# Reading a nanobody's interface with an archaeal ribosomal protein

The target is an archaeal protein with a ribosomal protein eL8/eL30/eS12/Gadd45 domain, and the binder is a 122-residue nanobody (VHH).

Target sequence, possibly a single domain: MAKKKDVGEELKVLRQKVQDGKAIVGKERVLKQLKSGTLSKVFLSSNCPEKVKEDIQYYAQLAKIPVIELEQNNVELGLFCKKNYFISVVGSIGE

Starting nanobody: QVQLQESGGGLVQAGGSLRLSCAVSGSISGSAIFDWYRQAPGKQRELVASLIFGSITDYADSVKGRFTITRDNAKNTVYLQMNSLKPEDTAVYYCHASGLTAGAPPELLEYWGQGTQVTVSS

Every structure and binding outcome here comes from computer prediction, not experiment. Numbering runs sequentially along each chain, not by an antibody scheme.

The starting design sits across two helical stretches of the target and an adjoining loop. At the first helix, the binder's Asp35 forms a salt bridge with target Arg15, and Ser50 hydrogen-bonds to the same arginine. Binder residues 56 to 58 gather around target Lys12. At the second helix, the binder's Ser31, Ile33, Ile52 and Phe53 cover target Glu76, Leu79 and Phe80. In CDR3, Leu100 lies against that helix too, while Pro106 and Leu108 meet the target loop from Lys82 to Phe86.

Each step mutates the binder and is compared with the reference, the best design up to that point.

## Step 1: p.Thr101Ser + p.Pro106Tyr

Would p.Thr101Ser + p.Pro106Tyr help or hurt the interaction with the target?

Result: Hurt, according to the prediction, and neither mutation is kept. In the reference's CDR3, Thr101 grazes target Phe86, and Pro106 rests against target Asn84, Tyr85 and Phe86. The variant cannot be placed reliably, so its contacts are unknown. Replacing a compact, rigid proline with tyrosine may upset the loop, but the serine could also contribute.

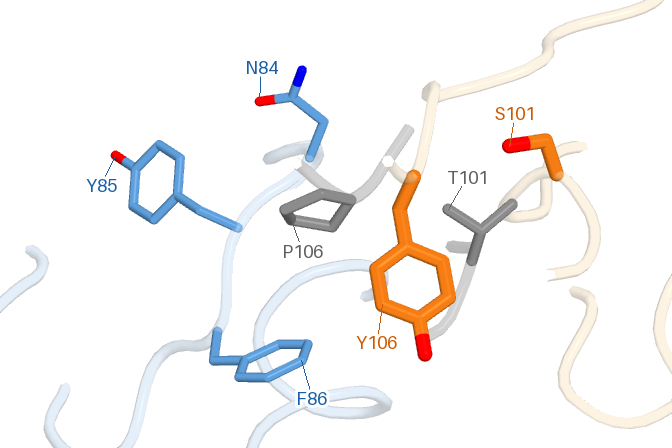
The p.Pro106Tyr and p.Thr101Ser sites near target Asn84, Tyr85 and Phe86, with old side chains gray, new ones orange and target residues blue. Here and below, any dashes link polar atoms that lie close in one sampled model; only those that persist from model to model count as bonds in the text.

## Step 2: p.Asp35Trp + p.Asp58Tyr

True or false: relative to the reference, p.Asp35Trp + p.Asp58Tyr would favor binding.

Result: False; the pair is predicted to disfavor binding strongly and is dropped. Asp35 in CDR1 pairs with target Arg15, and Asp58 in CDR2 lies against target Lys12. With the aromatics in place, no dependable binding arrangement emerges. Added bulk and lost negative charge beside a basic helix are plausible causes, though neither mutation can be singled out.

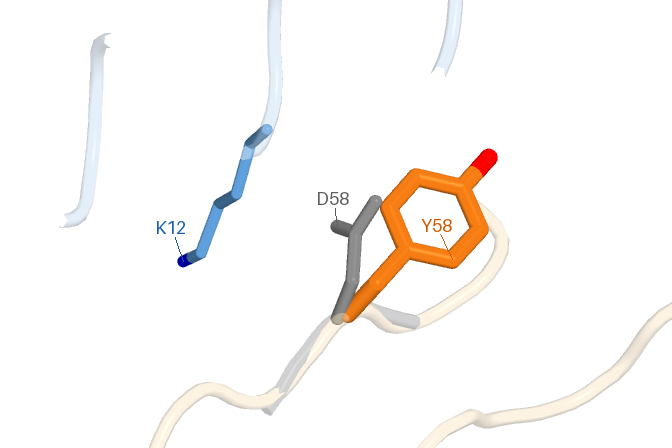
The p.Asp58Tyr site beside target Lys12, with the variant overlaid on the earlier design's pose.

## Step 3: p.Ile52Phe + p.Glu107Arg

What happens to affinity when p.Ile52Phe + p.Glu107Arg is introduced?

Result: Predicted affinity rises, and this becomes the reference. In CDR2, Phe52 keeps the isoleucine's contacts with target Arg15 and Phe80 and also reaches Lys12. In CDR3, Arg107 brushes target Asn84, whereas the glutamate has no lasting partner. Binder Phe53 gains target Leu11, while Ser31 loses its hydrogen bond to target Glu76. The broader ring may fill the space between the helices better, but the credit belongs to the pair.

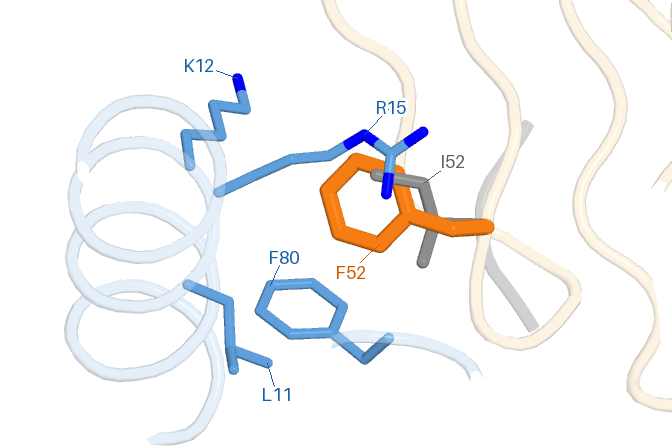
The p.Ile52Phe site among target Leu11, Lys12, Arg15 and Phe80.

## Step 4: p.Leu108Ile

How does p.Leu108Ile compare with the reference?

Result: It probably underperforms by a wide margin, so leucine stays. This CDR3 side chain shifts from target Lys82 and Asn84 to Lys82 and Lys83, and binder Leu100 loses target Gly78 and Asn84. Isoleucine is as hydrophobic as leucine but branches next to the backbone, which may change how the whole loop settles.

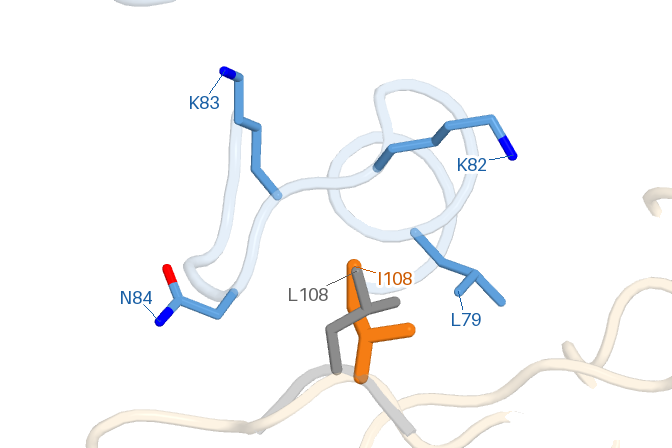
The p.Leu108Ile site with target Leu79, Lys82, Lys83 and Asn84.

## Step 5: p.Ala102Val

Would p.Ala102Val help or hurt the interaction?

Result: Help, the prediction says, and the valine is carried forward. Ala102 in CDR3 only skims target Phe86, whereas Val102 sits against target Val75. The extra methyl groups probably let it reach a hydrophobic patch that alanine is too short to cover.

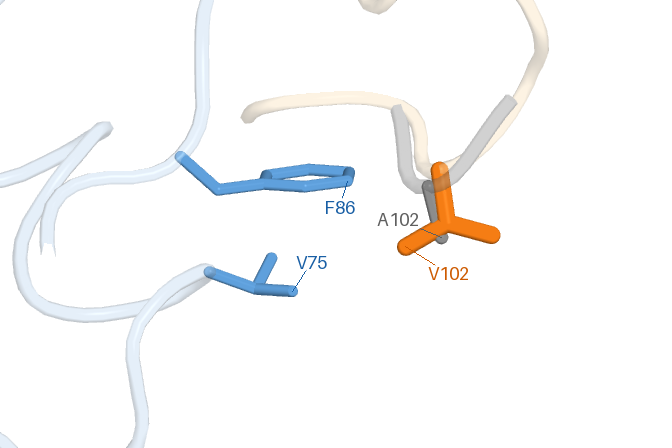
The p.Ala102Val site near target Val75 and Phe86.

## Step 6: p.Thr101Ile

True or false: p.Thr101Ile would favor binding.

Result: False; modelled binding is much weaker, and threonine remains. Its light touch on target Phe86 disappears, and isoleucine finds no stable replacement. Binder Phe52, Leu100 and Leu108 also lose target Leu11, Gly78 and Lys82, respectively. Such scattered effects suggest that threonine supports the shape of CDR3 more than it grips the target.

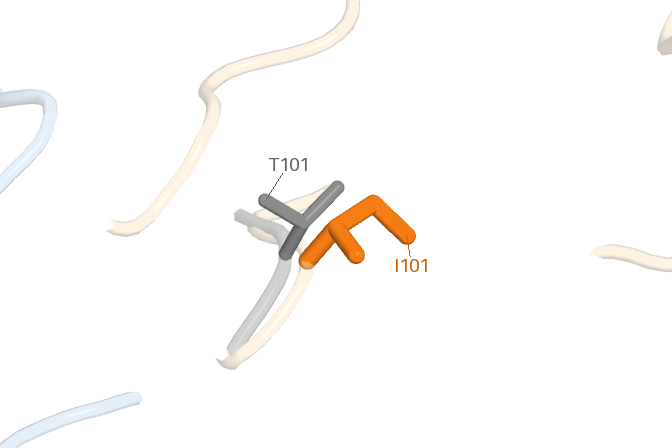
The p.Thr101Ile site, with no target residue close enough to draw.

## Step 7: p.Ser31Tyr

What happens to affinity with p.Ser31Tyr?

Result: Predicted affinity holds steady, so the reference keeps serine. Ser31 in CDR1 touches target Glu76. The longer tyrosine retains that contact, adds Val75 and hydrogen-bonds to target Asn73. There is evidently room for a ring, but the new interactions may only repay the cost of immobilizing it and displacing water.

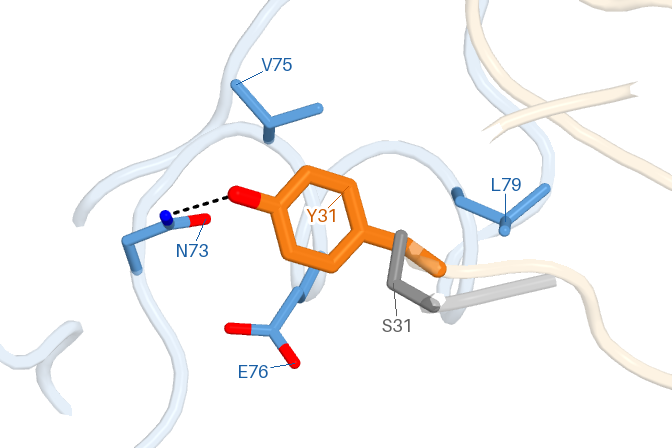
The p.Ser31Tyr site with target Asn73, Val75, Glu76 and Leu79.

## Step 8: p.Pro106Asn

How does p.Pro106Asn fare against the reference?

Result: It probably falls far short and is set aside. Pro106 now lies against target Tyr85 and Phe86, but asparagine keeps only Phe86, and binder Leu100 slips off target Gly78. Proline both restrains the backbone and offers a nonpolar ring to aromatic neighbors, and asparagine likely replaces neither function.

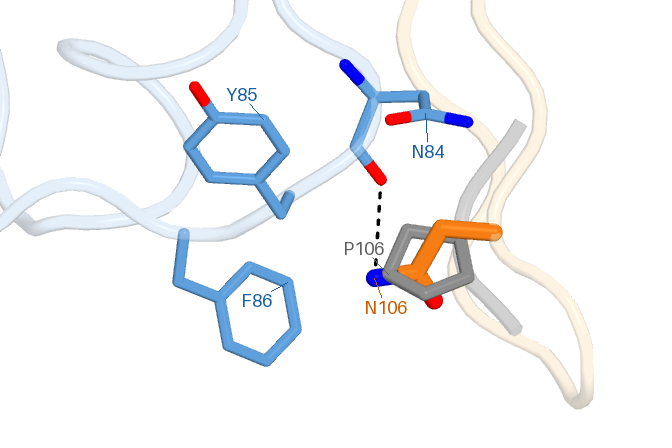
The p.Pro106Asn site beside target Asn84, Tyr85 and Phe86.

## Step 9: p.Gly99Glu

Would p.Gly99Glu help or hurt the interaction?

Result: It is predicted to help, and the variant becomes the reference. Glycine and glutamate alike make only marginal contact with target Leu79, and binder Phe52 loses target Leu11. The contacts do not explain the gain. One possibility is that replacing a flexible glycine steadies CDR3.

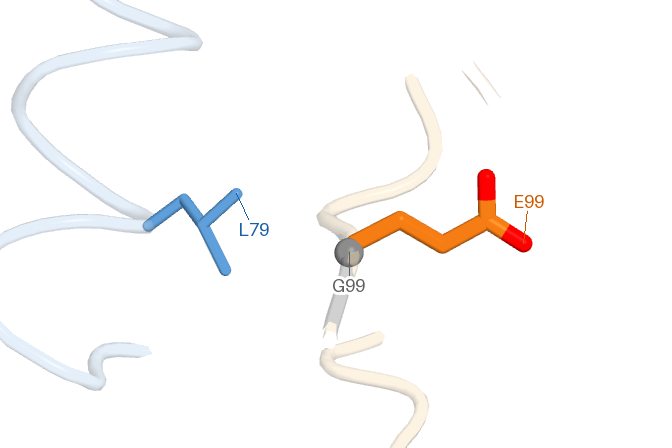
The p.Gly99Glu site near target Leu79.

## Step 10: p.Leu108Phe

True or false: p.Leu108Phe would favor binding.

Result: False; predicted binding is about the same, and leucine stays. Phenylalanine preserves the contacts with target Lys82 and Asn84 and adds Leu79. Like leucine, and unlike isoleucine, it is unbranched at its first side-chain carbon. That shape seems to matter more here than size.

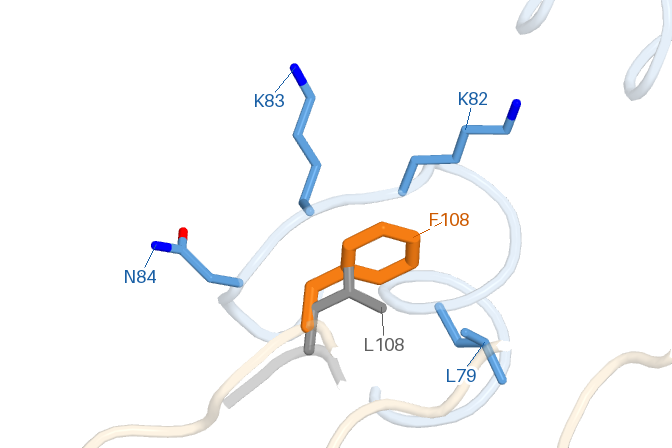
The p.Leu108Phe site with target Leu79, Lys82, Lys83 and Asn84.

## Step 11: p.Phe53Tyr

What happens to affinity when p.Phe53Tyr is introduced?

Result: Computed affinity falls sharply, so phenylalanine is retained. Both rings contact target Leu11, Gln72, Glu76 and Phe80. Tyrosine adds a hydrogen bond to the Glu76 backbone, and binder Ser31 regains its own bond to that residue. The contacts alone do not account for the drop. Perhaps burying a hydroxyl in this partly hydrophobic pocket costs more than the bond returns.

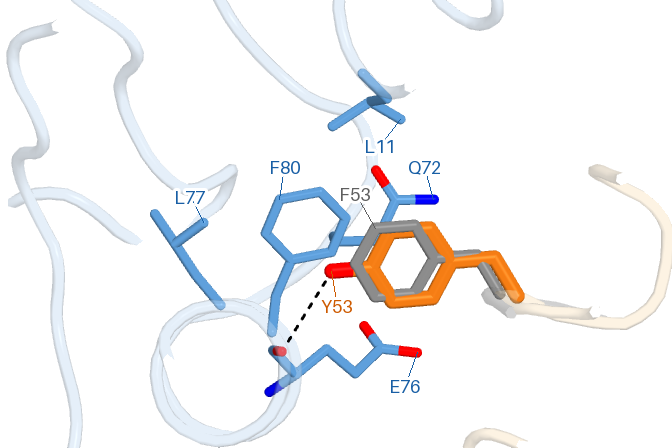
The p.Phe53Tyr site among target Leu11, Gln72, Glu76, Leu77 and Phe80.

## Step 12: p.Thr57Ala + p.Glu99Thr

How does p.Thr57Ala + p.Glu99Thr compare with the reference?

Result: It probably matches the reference, which stays in place. Ala57 preserves the hydrogen bond to target Lys12, understandably, since the binder's backbone makes it. Thr99, like glutamate, just grazes target Leu79. Binder Asp35 loses its salt bridge to target Arg15, and Phe52 loses contact with that arginine, without evident net cost. Unless the mutations offset each other, a negative charge at 99 is not essential.

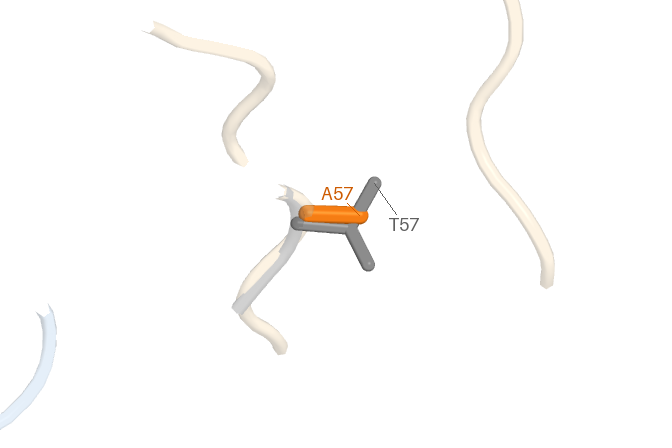
The p.Thr57Ala site, with no target residue near enough to show.

## Step 13: p.Leu100Ile

Would p.Leu100Ile help or hurt the interaction?

Result: Hurt, and badly, in the prediction; leucine is kept. Leu100 spans target Val75, Gly78, Leu79, Asn84 and Phe86, while isoleucine gives up Val75 and Gly78. Nearby, binder Pro106 trades target Tyr85 for Asn84, and Ile33 replaces Phe52 against target Arg15. Gly78, having no side chain, probably leaves a hollow in the helix that leucine's forked tip fills better.

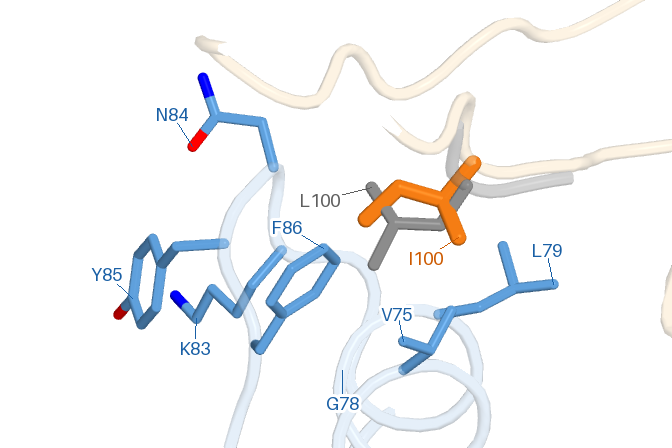
The p.Leu100Ile site amid target Val75, Gly78, Leu79, Asn84 and Phe86.

## Step 14: p.Ile56Glu

True or false: p.Ile56Glu would favor binding.

Result: False; it is expected to weaken binding and is not adopted. Ile56 in CDR2 leans on target Lys12, but glutamate merely brushes target Gly8 and Leu11, and binder Thr57 loses its backbone bond to Lys12. No salt bridge appears. The lysine's hydrocarbon stem seems to be what this position uses.

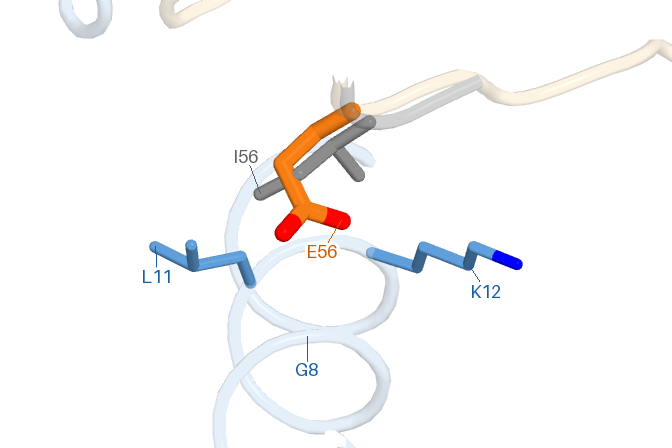
The p.Ile56Glu site near target Gly8, Leu11 and Lys12.

## Step 15: p.Pro106Phe

What happens to affinity with p.Pro106Phe?

Result: Predicted affinity drops steeply, and proline remains. Phenylalanine holds target Phe86 but loses Tyr85. Binder Leu100 comes away from target Gly78 and Leu79, and Val102 from target Val75. Since both polar and aromatic replacements fare poorly, proline's compact shape and backbone constraint probably matter more than hydrophobicity alone.

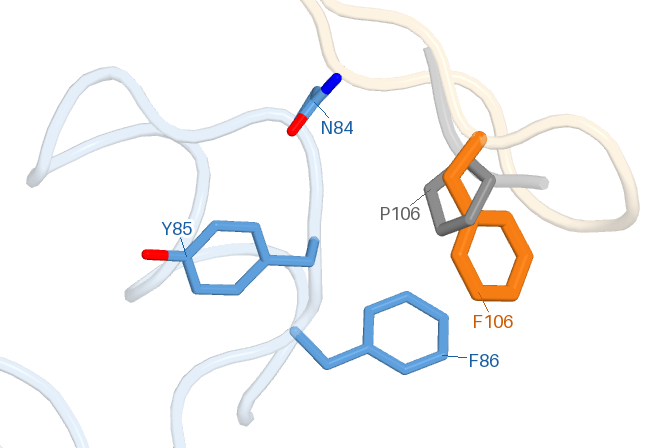
The p.Pro106Phe site beside target Asn84, Tyr85 and Phe86.

## Step 16: p.Asp58Asn

How does p.Asp58Asn fare against the reference?

Result: It probably performs about equally, so aspartate stays. Asparagine still lies against target Lys12 and hydrogen-bonds to its backbone, while binder Thr57 loses its bond to that lysine. Binder Phe52 and Ile56 gain target Leu11, and Ile33 gains target Arg15. These exchanges appear to balance, suggesting that position 58 does not need a charge.

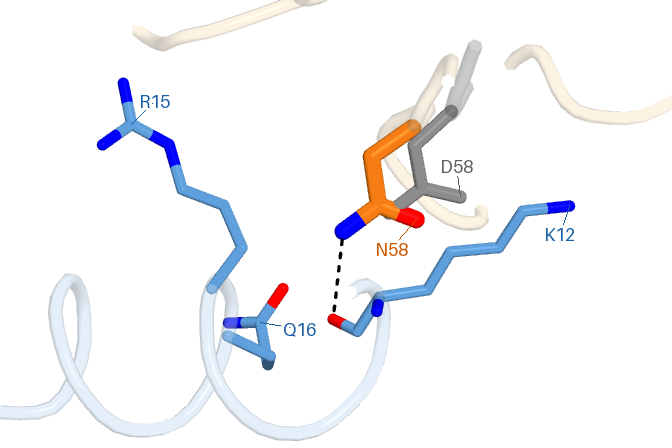
The p.Asp58Asn site with target Lys12, Arg15 and Gln16.

## The best design and what this target wants

The best design is the reference from step 9, carrying p.Ile52Phe + p.Gly99Glu + p.Ala102Val + p.Glu107Arg. It is predicted to bind far better than the starting nanobody, with a confidently modelled interface.

Its sequence: QVQLQESGGGLVQAGGSLRLSCAVSGSISGSAIFDWYRQAPGKQRELVASLFFGSITDYADSVKGRFTITRDNAKNTVYLQMNSLKPEDTAVYYCHASELTVGAPPRLLEYWGQGTQVTVSS

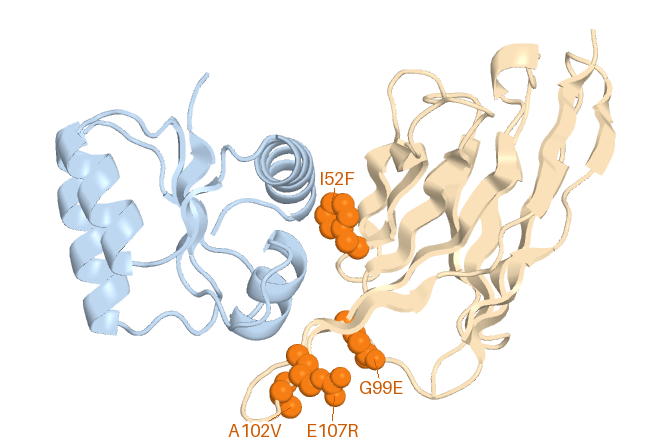
The whole final complex, with the target pale blue, the binder pale orange and side chains that differ from the start as orange spheres.

The predictions favor a closely fitted, hydrophobic CDR3. Binder Leu100 lies over target Gly78 and Leu79, and every variant seen to lose the Gly78 contact fares much worse. Val102 covers target Val75 and Phe86, Pro106 meets target Tyr85 and Phe86, and leucine or phenylalanine at 108 rests against target Lys82 and Asn84. Threonine at 101 and glutamate at 99 seem to help indirectly.

In CDR2, the predictions favor phenylalanine at 53 against target Leu11 and Phe80, and a nonpolar residue at 56 against target Lys12. Phe52 is supported only together with Arg107. The binder's Asp35 and Ser50 supply polar partners for target Arg15, although the salt bridge may be dispensable. Positions 31 and 58 tolerate tyrosine and asparagine, respectively.

The changes to avoid, on these predictions, are isoleucine at 100, 101 or 108, replacing Pro106, a hydroxyl on Phe53, glutamate at 56, and bulky aromatics at 35 and 58 together. This surface appears to reward exact shape more than extra hydrogen bonds.